Mutations in a nanobody designed against a Microviridae nonstructural protein

The binder covered a strand and the adjoining helix on a nonstructural protein from unclassified Microviridae, along with neighbouring residues and part of the C-terminal tail. This surface mixed polar and acidic side chains with hydrophobic ones.

Target sequence: MFGTKVKHQADLEVFTIFDTKTGSYEIPTLAINHLDLQRQLINMFKNPEQRNNKFLVNAEDYQVFRIATYDRKTGKLEASSMEHICNMHDLRVIAQPSGLVPEAQKTENVTYMTQQ

Starting nanobody (VHH) sequence: EVQLLESGGGLVQAGDSLRLSCAASGRTSSIYYMGWFRQAPGKEREFVAAIILSLDYGYYADSVKGRFTISRDNAKNTVYLQMNSLKPEDTAIYYCAAELPGYKSRPYRASSYNYWGQGTQVTVSS

Predicted complex (target, then binder):
């Protein structure tokens, strides 16, 4: 007799990116949680090889949502209500891609300031 | 619906500190930015500071950089503005604001904010 499957405690979260100009969603992506996704996106924005990446150049057009959880041990996907996580342009500001962002740094305010 | 209640305003001397509080109630789980704006008599409302609640990241106007700090207490649904080294130019009514996420929203733009408190007066005498 084969043993019973052991429930796995490691869950992933499923995210998507909404393109507000086309009205469509990107292929979903998995991360441990929203902080893990944020870190990955910020690291991508700091990478000079990614200076033409659409999420960096046109960040103001994109929003990040969480849409599900996924349990890698059981393969169970549990849909959730769509939860707004962040606007991509805020991640661009946090990343401070100095000298590497082609044109999207125009401000409509007196100033942006970085947190230490 | 979201309701915002400011507290902590008052009359202080130049160089003093104050801490403003903004307690949010109602449907607070959807709030993306919380911010502080101020309006002096005869002037337009201006941006002071904002926080992205999900990211714990603060934005500041140049005029307050290094003197003001925005922070949050998620358990209390409360945002704070710590105001140090106050100047007479900081005299204004300070408004707390909350934004539900929208793609055109920006932390520094008053029109992005859906909910507003009634304001608290800060007066800095020299």
């Amino acid at each position: 007799m084969f043993g019973t499957k052991v429930k796995h405690q490691a869950d992933l979260e499923v995210f998507t990116i909404f393109d507000t100009k086309t009205g469509s969603y990107e292929i979903p992506t998995l991360a441990i949680n929203h902080l893990d996704l944020q870190r990955q996106l910020i690291n991508m924005f700091k990478n000079p090889e990614q200076r033409n990446n659409k999420f960096l150049v046109n960040a103001e057009d994109y929003q990040v949502f969480r849409i599900a959880t996924y349990d890698r041990k059981t393969g169970k996907l549990e849909a959730s209500s769509m939860e707004h996580i962040c606007n991509m342009h805020d991640l661009r500001v946090i990343a401070q891609p100095s000298g590497l962002v082609p044109e999207a740094q125009k401000t409509e305010n007196v100033t942006y300031m970085t947190q230490q | 619906e979201v309701q915002l209640l400011e507290s902590g305003g008052g009359l202080v001397q130049a160089g003093d500190s104050l801490r403003l509080s903004c307690a949010a109630s109602g449907r607070t789980s959807s709030i993306y930015y919380m911010g502080w704006f101020r309006q002096a008599p005869g002037k337009e409302r201006e941006f002071v500071a904002a926080i992205i609640l999900s990211l714990d990241y603060g934005y500041y106007a140049d005029s307050v950089k290094g003197r003001f700090t925005i922070s949050r207490d998620n358990a209390k649904n409360t945002v704070y503005l710590q105001m140090n080294s106050l100047k007479p130019e900081d005299t204004a009514i300070y408004y707390c604001a909350a934004e539900l996420p929208g793609y055109k929203s920006r932390p520094y733009r008053a029109s992005s904010y859906n909910y507003w408190g009634q304001g608290t007066q800060v007066t800095v005498s020299s």

Residues were numbered sequentially along each chain, without an antibody numbering scheme. All structures and binding effects, however plausible, were computed rather than measured. Each design was made from and compared with the reference, the best design up to that point, beginning with the starting nanobody.

(1) Under the Y57Q and R109H mutations, interaction with the target was predicted to be strongly disfavoured. In CDR2, Y57 had rested against target I94 and Q115, whereas glutamine touched I94 and Y112 and hydrogen-bonded to T114 and the M113 backbone. In CDR3, position 109 traded a glancing contact with target E108 for packing and a hydrogen bond with Q105. Binder Y32 and Y33 stopped packing against target D90. The new tail contacts may have been poor compensation, although neither mutation could be blamed individually. Both were discarded.

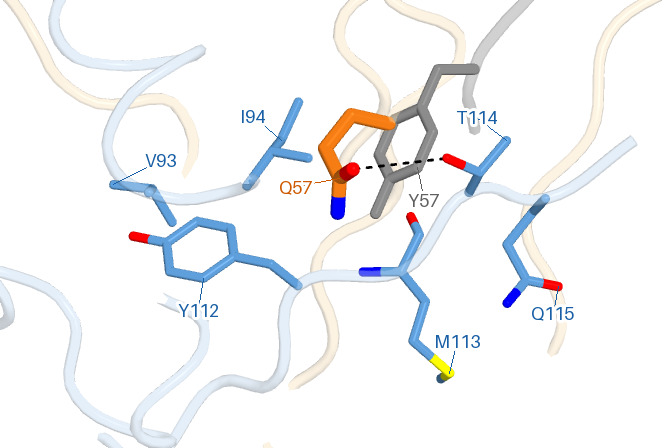
Y57Q, with the old side chain in gray, the new one in orange and target residues, including I94, Y112, M113 and T114, in blue. Each close-up shows one of several predicted models, with close polar atoms joined by dashes; some don't hold up in repeat predictions, and the text doesn't count them.

(2) Y32S amounted to a predicted downgrade to binding. This CDR1 tyrosine had lain against target H84, C86, N87 and D90, hydrogen-bonding to D90 and the N87 backbone. Serine kept no stable contact, and the binder shifted. Although serine also carries a hydroxyl, it was probably too short to span strand and helix. Y32 was retained.

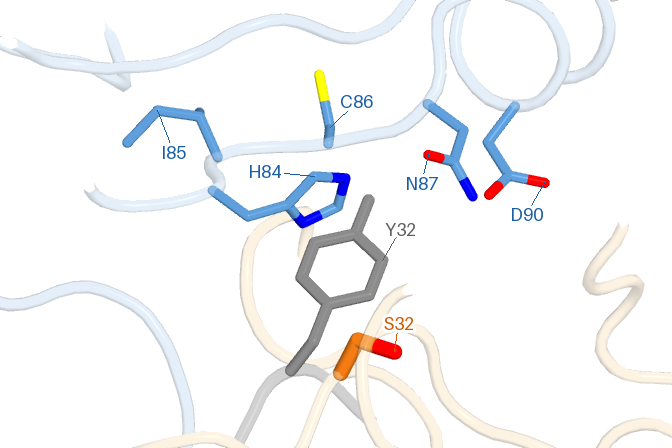
Y32S beside target H84, I85, C86, N87 and D90.

(3) Bearing I52V, the binder was predicted to bind more strongly. The smaller CDR2 side chain only grazed target D90, against which isoleucine had packed. Binder Y57 gained packing and a hydrogen bond with target M113, while binder Y32 and Y103 lost packing against target D90 and Q63, respectively, and binder K104 approached the like-charged target K21. Removing a methyl group may have eased crowding near D90, but these mixed changes offered no clear explanation. This design became the reference.

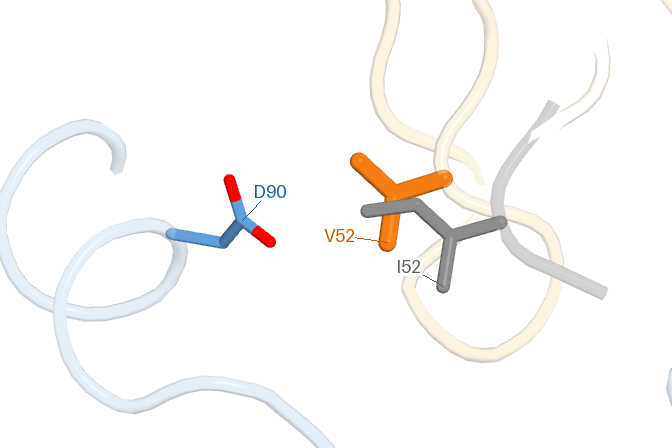
I52V beside target D90.

(4) With S111E, the modelled interaction was favoured. Neither serine nor glutamate at this CDR3 position made a lasting contact with the target. Elsewhere, binder Y33 gained a hydrogen bond to target H89, and binder R106 settled against target E60. Tail contacts from binder F47 to V110 and from binder Y57 to M113 disappeared. The benefit was presumably indirect, and S111E was carried forward with I52V.

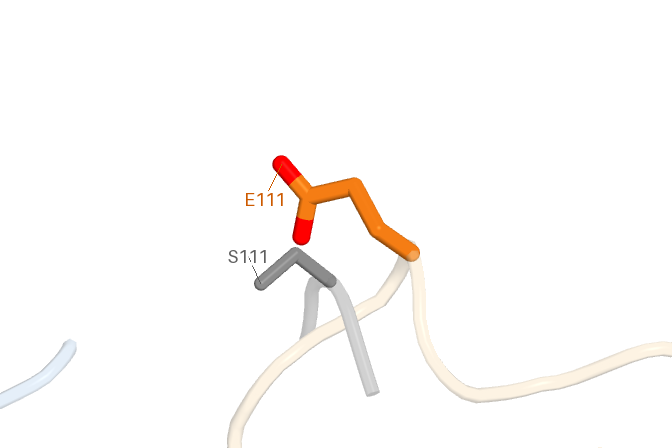
S111E, with no target residue near enough to be drawn.

(5) R106P represented a computed downgrade to binding. The CDR3 arginine had packed against target E60 and H89, whereas proline merely brushed H89. The binder shifted, and its framework residues Y60 and D62 gained tail contacts. Proline removed a long, positive side chain beside an acidic residue and restricted the backbone, either of which could have been costly. The reference was unchanged.

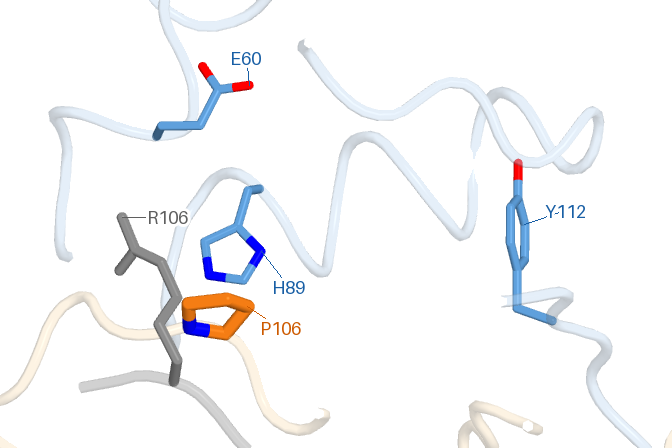
R106P with target E60, H89 and Y112.

(6) Carrying G58L, the binder was expected to bind less strongly. The CDR2 glycine had made no stable contact, and leucine reached target T114 and Q115. However, the binder moved, and despite other gains it lost the hydrogen bond from its Y33 to target H89, along with packing of its Y59 on D90 and its Y108 on Y112. The added bulk seemed to disturb more useful interactions than it supplied. Glycine was kept.

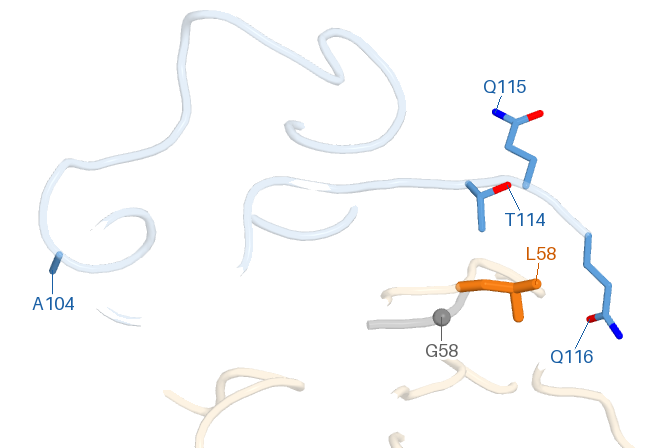
G58L with target A104, T114, Q115 and Q116.

(7) Under D56R, interaction was predicted to be disfavoured. The CDR2 aspartate had no steady partner on the target. Arginine packed against target L35, but with the binder in a different orientation. Reversing the charge and lengthening the side chain may have destabilised the earlier arrangement, and the mutation was dropped.

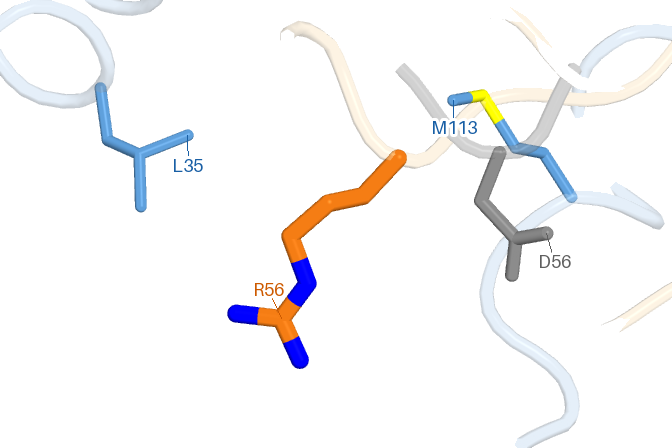
D56R with target L35 and M113.

(8) Y103K and Y108S together were a predicted upgrade to binding. In CDR3, Y103 had packed against target T20 and hydrogen-bonded to its backbone, whereas lysine only skimmed T20 and Q63. Serine at 108 gave up the tyrosine's contact with target Y112. As the binder shifted, its R106 gained a hydrogen bond to the target E60 backbone, its K104 moved away from target K21, and its L55 left target Q38. The new bond and reduced charge repulsion might have outweighed the lost packing, though the two mutations were not tested separately. Both entered the reference.

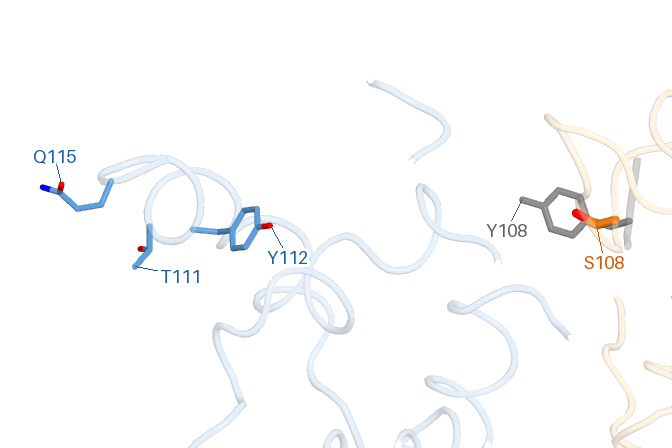
Y108S with target T111, Y112 and Q115.

(9) Bearing S105Y, the binder was modelled as binding less strongly. The CDR3 serine had hydrogen-bonded to target N87. Tyrosine instead packed against target H89 and bonded to it through its own backbone, while binder R106 lost its bond to the target E60 backbone. The ring apparently did not make up for these polar contacts, and serine was retained.

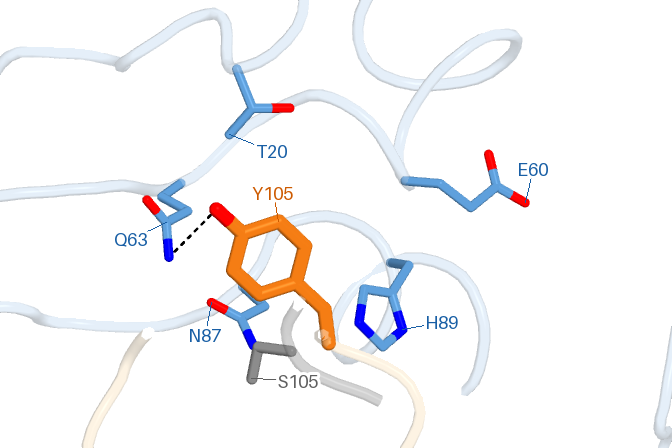
S105Y near target E60, N87 and H89, with the old binder laid onto the new pose.

(10) With L55K and Y57F, predicted interaction was strongly disfavoured. In the reference, CDR2 residue L55 had packed against target L91 and I94, and Y57 against V93 and I94. The mutant could not be placed reliably, so its contacts were unknown. A charged lysine would plausibly suit this hydrophobic face of the helix poorly, but this design alone could not separate the mutations. Neither was kept.

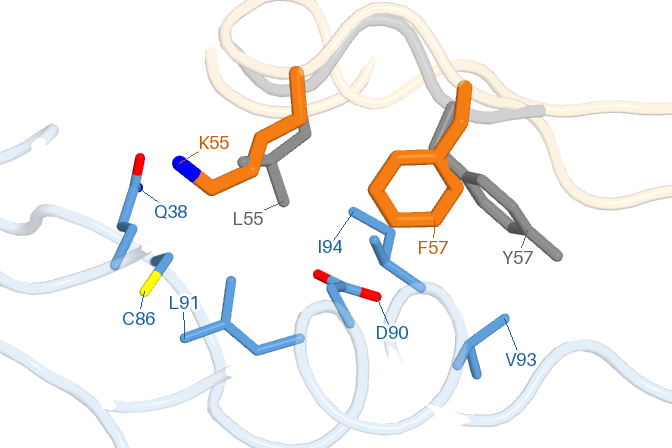
L55K and Y57F laid onto the earlier design's pose, near target L91, V93 and I94.

(11) Y32S with Y33W constituted a large downgrade to computed binding. In CDR1, Y32 had covered the target strand and bonded to N87 and D90, while Y33 had packed against target D90 and hydrogen-bonded to N87, H89 and D90. No dependable bound arrangement emerged for the mutant. Y32S had already been unfavourable in an earlier reference, and tryptophan, bulkier and lacking the hydroxyl, may have added to the damage. Both tyrosines stayed.

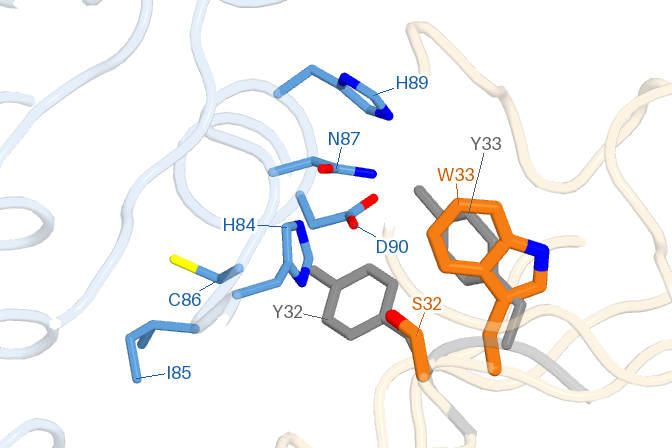
Y32S and Y33W laid onto the earlier design's pose, near target H84, C86, N87, H89 and D90.

(12) Carrying G102Y, the binder was predicted to bind less strongly. The backbone at this CDR3 position still hydrogen-bonded to target Q63, but the ring added no contact, and binder R106 lost its bond to the target E60 backbone. The large side chain may have perturbed the loop. The reference stood.

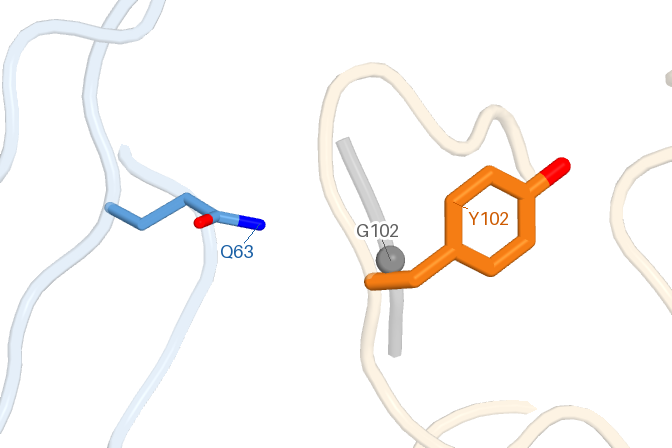
G102Y beside target Q63, with the old binder laid onto the new pose.

(13) Under S105D, the computed interaction was disfavoured. Like tyrosine at this position, aspartate exchanged serine's hydrogen bond to target N87 for a backbone bond to H89, and binder R106 again lost its bond to target E60. The same pattern from such different side chains suggested that the small, neutral hydroxyl suited this site. The mutation was discarded.

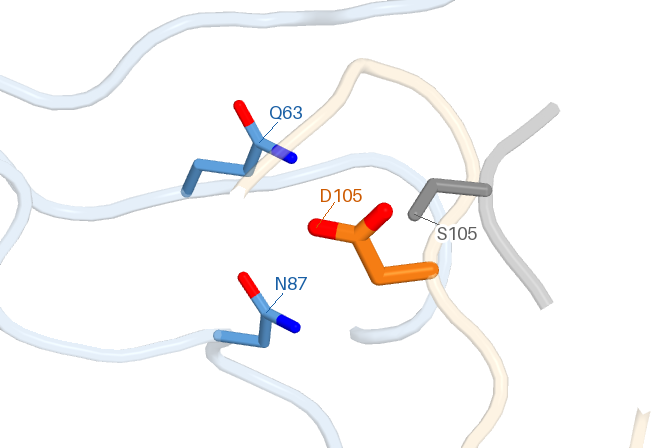
S105D with target Q63 and N87.

(14) Y59N was a large predicted downgrade to binding. The CDR2 tyrosine had hydrogen-bonded to target D90 and packed against D90 and V93, whereas asparagine held no stable contact. The binder shifted, and its Y33 and R106 lost their bonds to target H89 and E60, respectively. New contacts from binder L55 to D90 and binder S105 to H89 evidently did not compensate. Asparagine probably lacked the necessary reach and flat surface, and Y59 was retained.

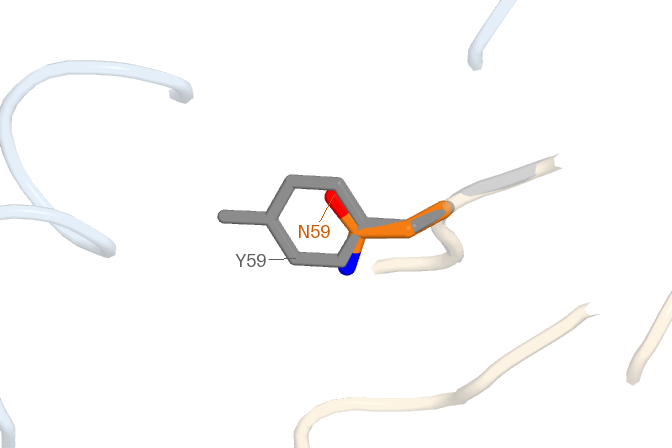
Y59N, with the old binder laid onto the new pose and no target residue close enough to be drawn.

(15) Bearing G102N, the binder was expected to bind with about the same strength. Although it shifted, this CDR3 position kept its backbone hydrogen bond to target Q63, and no contacts were lost elsewhere. Asparagine thus seemed easier to accommodate than tyrosine, but it brought no clear benefit and was not adopted.

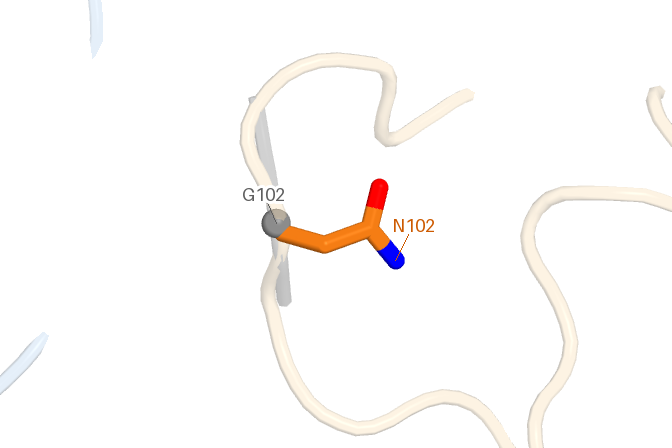
G102N, with the old binder laid onto the new pose and no target residue within drawing range.

(16) With Y57F alone, predicted interaction was essentially unaffected. Phenylalanine preserved the CDR2 packing against target V93 and I94 and also touched D90 and T114. Binder D62 and S108 gained hydrogen bonds to target T111 and E108, respectively. The tyrosine hydroxyl therefore appeared dispensable, which pointed to L55K as the likelier cause of the loss in design 10. The reference was kept.

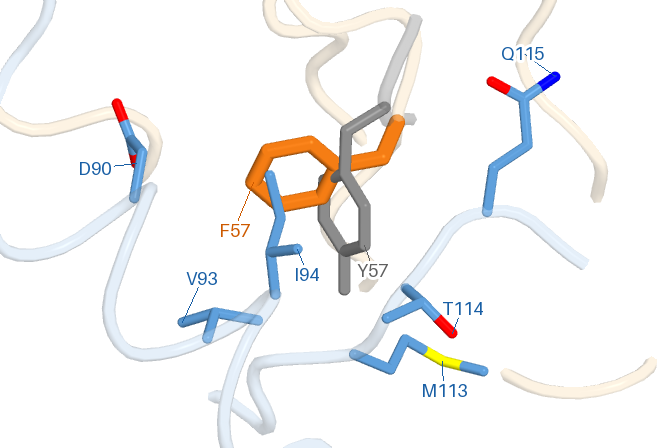
Y57F with target D90, V93, I94 and T114.

The best design overall was design 8, which carried I52V, Y103K, Y108S and S111E. It was predicted to bind far better than the starting nanobody, and its interface was modelled with confidence.

Final sequence: EVQLLESGGGLVQAGDSLRLSCAASGRTSSIYYMGWFRQAPGKEREFVAAIVLSLDYGYYADSVKGRFTISRDNAKNTVYLQMNSLKPEDTAIYYCAAELPGKKSRPSRAESYNYWGQGTQVTVSS

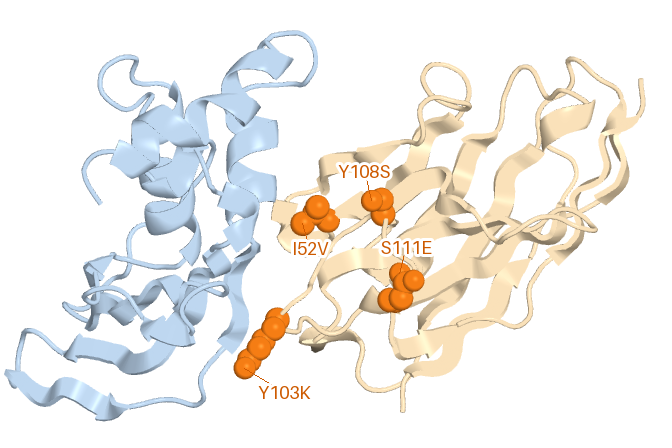
The final complex, with the target in pale blue, the binder in pale orange and the side chains that differ from the start as orange spheres.

The predictions favoured a binder centred on target D90 and the surrounding strand and helix. Binder tyrosines Y32, Y33 and Y59 combined ring packing with hydrogen bonds to D90, and single mutations supported the importance of Y32 and Y59. The hydrophobic target patch of L91, V93 and I94 suited leucine at binder position 55 and an aromatic ring, with or without a hydroxyl, at 57. In CDR3, the favoured arrangement had P101 against target H84, glycine or asparagine at 102 bonding through its backbone to Q63, serine at 105 bonding to N87, and arginine at 106 engaging E60 and H89.

The predicted gains came from residues left with little or no direct contact: valine at binder position 52, glutamate at 111, and lysine at 103 paired with serine at 108. The predictions argued against shortening the tyrosines around target D90, placing bulky residues at binder positions 56, 58, 102 or 105, or introducing aspartate at 105, proline at 106 or, probably, a positive charge at 55. Extra contacts with the target's tail were no reliable sign of improvement.